The target is a polymerase beta nucleotidyltransferase domain-containing protein from the PVC group of bacteria, possibly just one domain of it.

Target sequence: MKDIIEKIKTAICDLEKTNGNILVFALFLREGLFDKWDIIVAASWLDSKKMDDYKIISSEIQKVLNDSEFLQFSRIVILDQDDPVVSFLQNLKTIKNGSYQEFSGEVLSNQFGFTIKRAYLLRSQKIDKTSSN

The binder is a nanobody, starting from: QVQLQESGGGLVQAGGSLRLSCTASGRTSILKEMGWFRQAPGKEREFVATVELSGGSTDYADSVKGRFTISRDNAKNTVYLQMNSLKPEDTAVYYCAAKLQIDYEPGDWWDYWGQGTQVTVSS

The site combines helical residues from Met51 to Leu71, adjoining loops, and a strand running from Arg75 to Val77. Numbering is sequential along each chain rather than by an antibody scheme. Edited residues belong to the binder, and the partners they touch belong to the target. Every structure and effect described here comes from computation, not measurement.

## Design 1

CDR3 takes three edits: Tyr104 to Thr, Pro106 to Gly and Gly107 to Glu. Tyr104 lies against Met51, Tyr54, Ser58 and Ile76 and hydrogen-bonds to Ser58. Pro106 touches Met51 and Tyr54, while Gly107 has no steady partner. The variant is predicted to associate far less readily than the starting design. No reliable pose emerges; losing the well-connected tyrosine ring is one plausible cause.

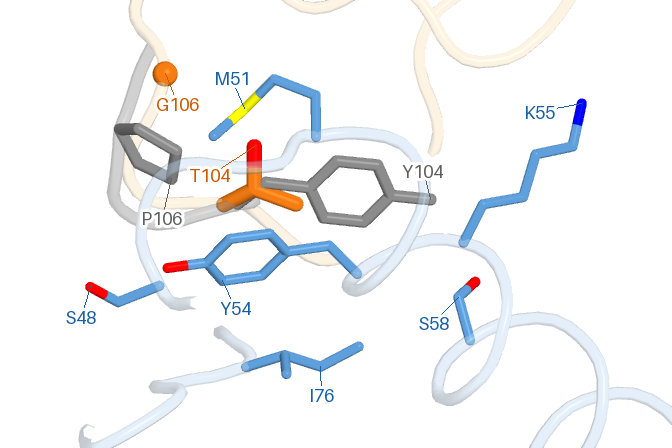
Tyr104 to Thr and Pro106 to Gly near target Met51, Tyr54 and Ser58, with old side chains gray, new ones orange and target residues blue. The close-ups each come from a single predicted structure, whose polar contacts are dashed; the text goes by what most predictions agree on, which may be fewer bonds.

## Design 2

The edits are Ile102 to Glu and Trp109 to Ile. Ile102 nestles against Phe70, Phe73, Arg75 and Ile76, and Trp109 covers Met51. Much weaker binding is computed. The binder's placement becomes uncertain, perhaps because a charge enters a largely nonpolar patch or because Met51 loses cover.

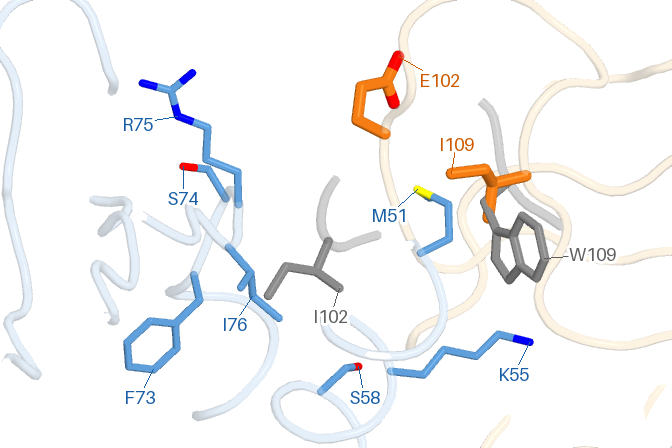
Ile102 to Glu and Trp109 to Ile, overlaid on the earlier pose, near target Met51, Phe73 and Ile76.

## Design 3

This design combines Ile30 to Phe in CDR1 with Leu100 to Ser in CDR3. Ile30 touches Gln62, Asp67, Phe70 and Leu71; Leu100 only grazes Ser58 and Gln62. The predicted consequence for complex formation is a large loss. No pose is dependable, though a ring may be too bulky at position 30.

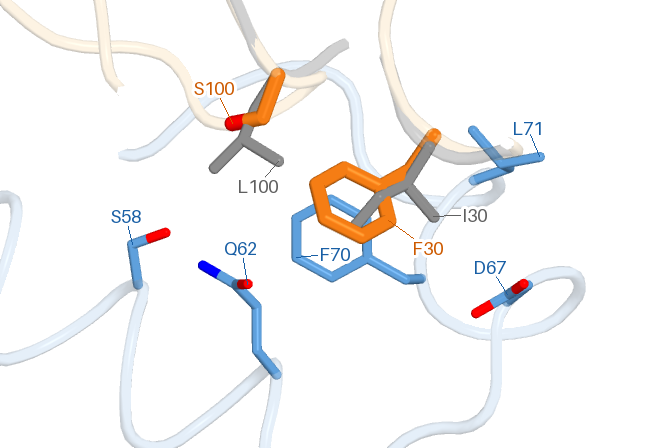
Ile30 to Phe and Leu100 to Ser, overlaid on the earlier pose, near target Gln62 and Phe70.

## Design 4

The edits are Gln101 to Asp and Trp109 to Tyr, whose original side chains rest on Leu71 and Met51 respectively. Predicted affinity increases, and both edits carry forward in the new running best. Asp101 keeps the Leu71 contact. Tyr109 keeps Met51, reaches Lys55 and hydrogen-bonds to Asp52. Its hydroxyl suits this mixed nonpolar and charged surface and may explain the gain, although neither edit is tested alone.

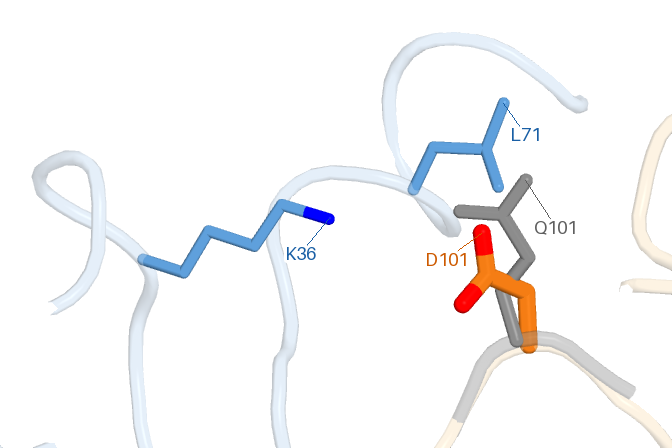
Gln101 to Asp beside target Lys36 and Leu71.

## Design 5

Here the edits are Ile102 to Trp, Tyr104 to Glu and Gly107 to Leu. Ile102 sits against Phe70 and Phe73, Tyr104 spans helix and strand, and Gly107 brushes Met51. Expected affinity falls sharply. The complex has no trustworthy pose; crowding at 102 and charge at 104 are both possible causes.

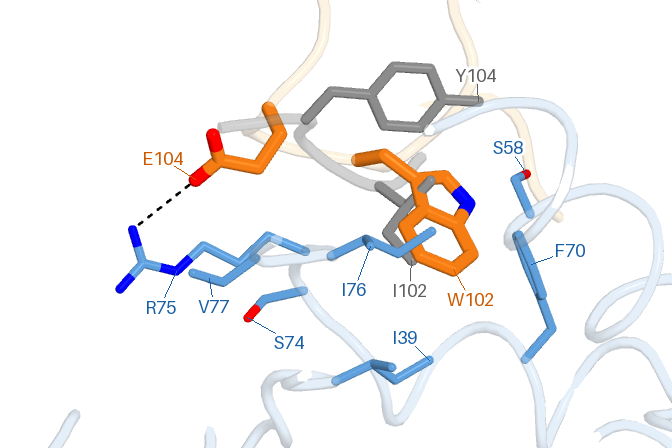
Ile102 to Trp and Tyr104 to Glu near target Ser58, Phe70 and Ile76.

## Design 6

The sole edit is Tyr112 to Arg, at a CDR3 residue that hydrogen-bonds to Gln62. Modelled binding strength shrinks greatly. Arg112 loses the bond and hardly reaches Gln62. The rigid ring probably positions a hydrogen-bonding group in a way that flexible arginine does not.

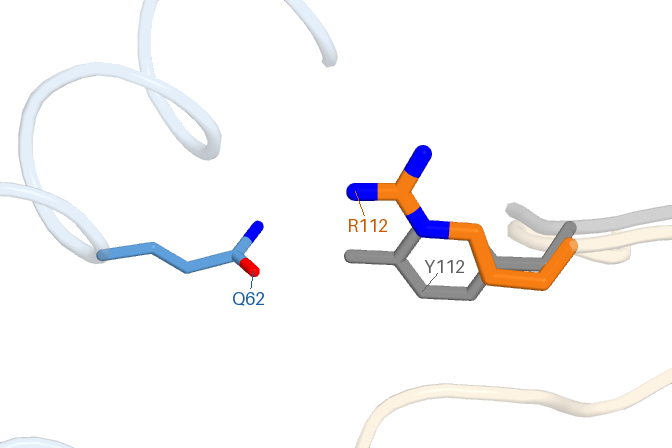
Tyr112 to Arg beside target Gln62.

## Design 7

This design makes Tyr104 to Lys, Pro106 to Thr and Tyr109 to Trp. Tyr104 and Tyr109 hydrogen-bond to Ser58 and Asp52 respectively, and Pro106 touches Tyr54. The variant is predicted to associate much less readily than the running best. Lys104 retains only Tyr54, and Trp109 touches Met51 and Tyr54 without bonding to Asp52. Thr106 gains hydrogen bonds to Tyr54 and the Ser48 backbone, apparently too little compensation.

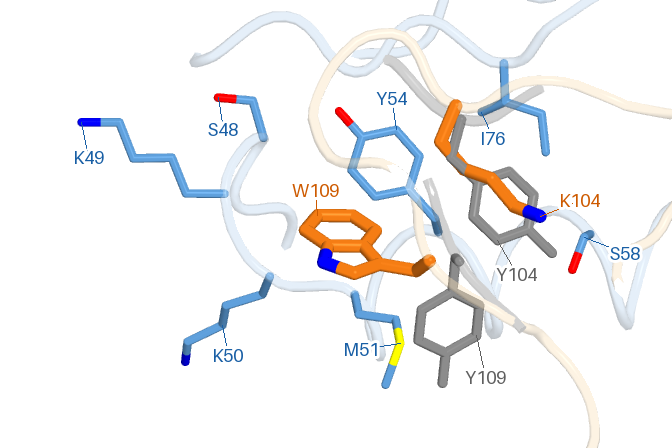
Tyr104 to Lys and Tyr109 to Trp near target Met51, Tyr54 and Ser58.

## Design 8

The edits are Arg27 to Lys, Ser29 to Ile and Tyr104 to Val. In CDR1, Arg27 forms a salt bridge with Asp67 and bonds to the Gln62 and Leu65 backbone, while Ser29 touches Asp67. Tyr104 holds its place between Met51 and Ile76. Computed binding is far weaker, with no convincing pose. Lysine may not sustain arginine's network, and valine lacks tyrosine's reach.

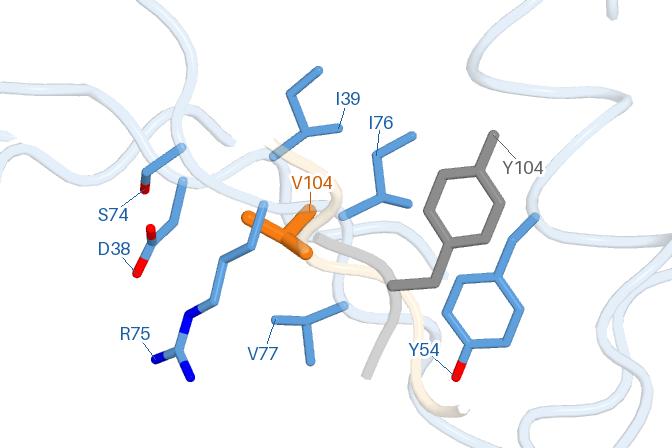
Tyr104 to Val, overlaid on the earlier pose, near target Tyr54 and Ile76.

## Design 9

Tyr109 to Trp joins Tyr112 to Arg, replacing the hydrogen-bond partners of Asp52 and Gln62. A large loss in complex formation is predicted. Trp109 still covers Met51 and Lys55, but both bonds disappear. Design 6 suggests that Arg112 alone could account for the result.

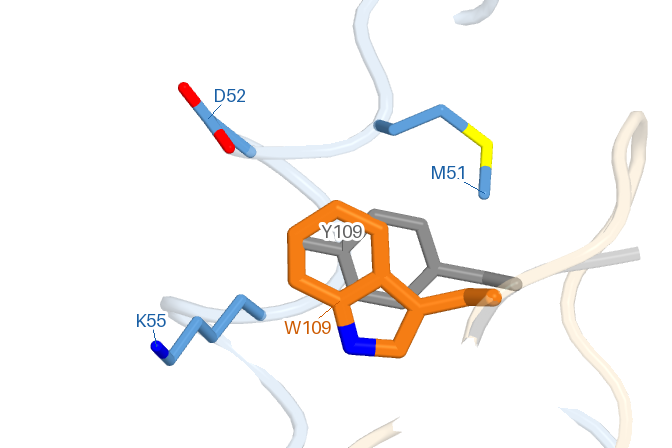
Tyr109 to Trp beside target Met51, Asp52 and Lys55.

## Design 10

The single edit is Ile30 to Tyr, where isoleucine contacts Gln62, Asp67 and Phe70. Predicted affinity drops steeply against the running best. Tyr30 adds a Leu71 contact and a hydrogen bond to Gln62, but the binder loses its Ser29 contact with Asp67 and its Tyr104 bond to Ser58. The ring may nudge the binder out of position, so local gains can mislead.

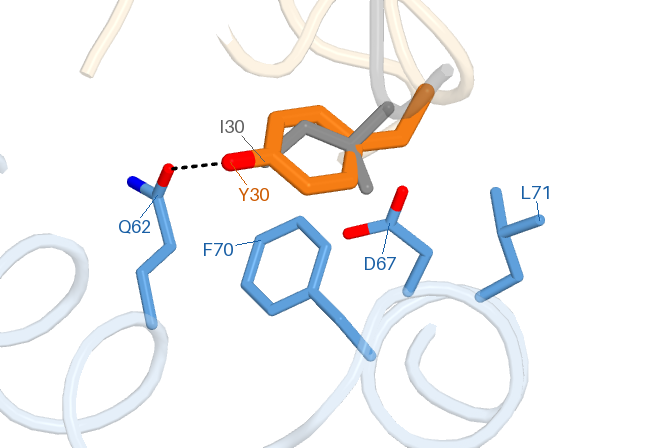
Ile30 to Tyr among target Gln62, Asp67, Phe70 and Leu71.

## Design 11

The edits are Asp101 to Leu, Pro106 to Ser and Tyr112 to Lys. The original residues meet Leu71, Tyr54 and Gln62 respectively. Expected affinity decreases greatly. The pose is unresolved, but losing the Tyr112 hydrogen bond is a plausible contributor.

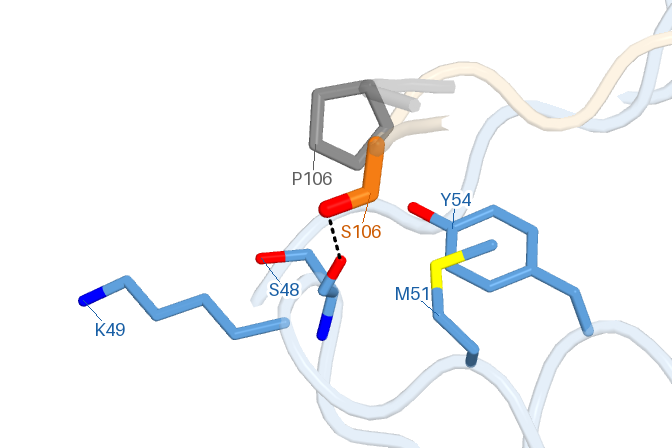
Pro106 to Ser near target Ser48, Met51 and Tyr54.

## Design 12

This design combines Leu100 to Thr, Tyr104 to Ser and Tyr109 to Trp. Leu100 leans on Gln62, and both tyrosines touch Met51. Modelled binding strength declines heavily. With no reliable pose the cause is unclear, though serine is probably too small to replace the ring at 104.

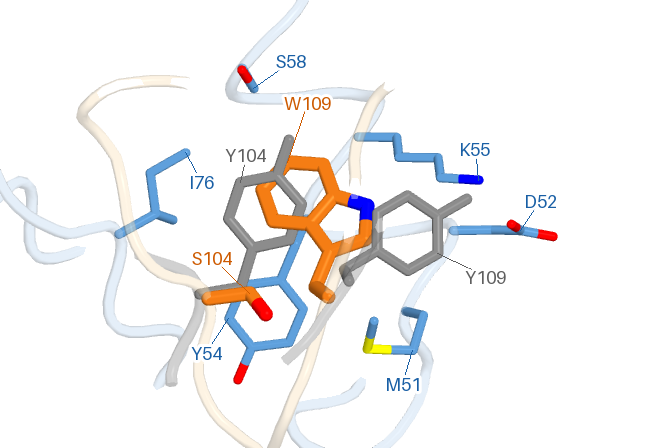
Tyr104 to Ser and Tyr109 to Trp near target Met51, Asp52 and Ser58.

## Design 13

The edits are Asp103 to Glu and Tyr104 to Leu. Asp103 touches Arg75 and pairs backbone to backbone with Ser74 and Ile76; Tyr104 reaches from Ile76 to the helix. The variant is expected to associate far less readily. Glu103 preserves its contacts, whereas Leu104 keeps only Tyr54 and Ile76. The binder's Glu105 and Tyr109 also lose hydrogen bonds. Nonpolar character alone seems insufficient at 104.

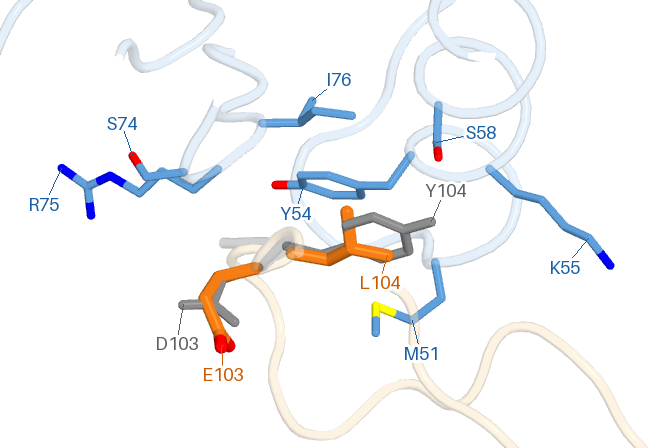
Asp103 to Glu and Tyr104 to Leu near target Tyr54, Arg75 and Ile76.

## Design 14

The binder receives Ser29 to Ala, Ser54 to Arg and Glu105 to Ala. Ser29 touches Asp67, and Ser54, in CDR2, has no steady partner. Glu105 forms a salt bridge with Arg75, touches Val77, and bonds through its backbone to Tyr54 and Ile76. Tighter binding is computed, making this the running best with all three edits kept. Ala29 still touches Asp67, Arg54 finds no steady partner, and Ala105 retains Ile76 and Val77. The contacts do not explain the gain, but the salt bridge appears dispensable.

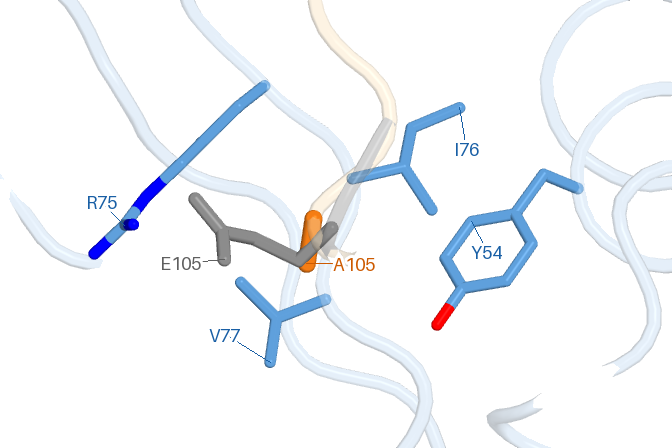
Glu105 to Ala beside target Arg75, Ile76 and Val77.

## Design 15

The edits are Ile30 to Leu, Arg54 to Asp and Leu100 to Arg. Ile30 meets Gln62, Asp67 and Phe70, Leu100 meets Gln62, and the binder's Arg54 has no stable contact. Complex formation suffers a large predicted loss. Leu30 adds Leu71, and Asp54 stays unengaged. Arg100 hydrogen-bonds to Ser58 and Gln62, possibly displacing the binder's Tyr112, whose bond to Gln62 vanishes.

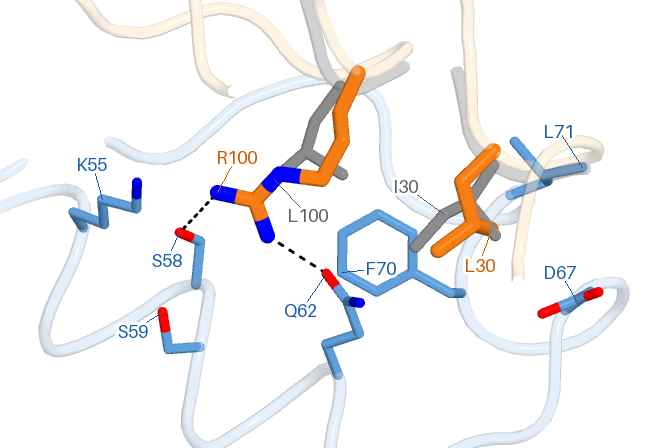
Ile30 to Leu and Leu100 to Arg near target Ser58, Gln62 and Phe70.

## Design 16

Pro106 to Gly is made alone, at a residue resting on Met51 and Tyr54. Predicted affinity rises, giving a new running best. Gly106 forms a backbone hydrogen bond to Tyr54, perhaps because removing the proline ring frees the loop. The same edit appears in design 1, suggesting that its companions caused that loss.

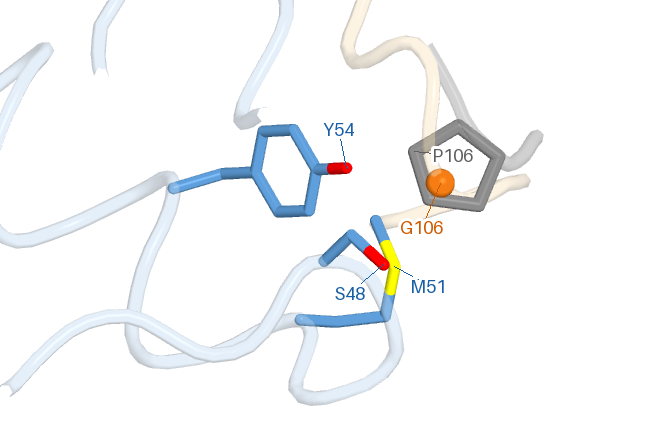
Pro106 to Gly near target Ser48, Met51 and Tyr54.

## Overall best

Design 16 is the best overall, with a confidently modelled interface and far stronger predicted binding than the start. It carries Ser29 to Ala, Ser54 to Arg, Gln101 to Asp, Glu105 to Ala, Pro106 to Gly and Trp109 to Tyr.

Final sequence: QVQLQESGGGLVQAGGSLRLSCTASGRTAILKEMGWFRQAPGKEREFVATVELRGGSTDYADSVKGRFTISRDNAKNTVYLQMNSLKPEDTAVYYCAAKLDIDYAGGDYWDYWGQGTQVTVSS

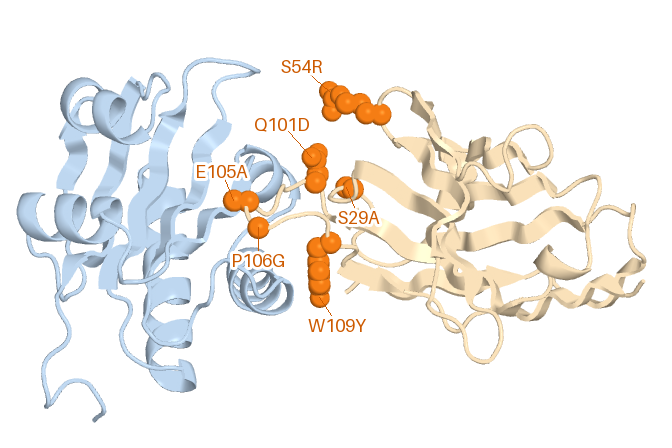
The whole final complex, with the target pale blue, the binder pale orange and changed side chains as orange spheres.

## What the target wants

The predictions favor a CDR3 whose backbone pairs with the target's Ser74 and Ile76 through positions 103 and 105. They favor isoleucine at 102 against Phe70 and Phe73, and tyrosines that hydrogen-bond from 104 to Ser58, 109 to Asp52 and 112 to Gln62. Small residues suit 105 and 106. In CDR1, the preferred designs keep Arg27 paired with Asp67 and a compact isoleucine at 30.

The clearest edits to avoid are tyrosine at 30 and arginine at 112, each costly alone. Every design replacing Leu100, Ile102 or Tyr104 also fares much worse, though always alongside other edits. New hydrogen bonds appear worthwhile only when the existing anchors stay in place.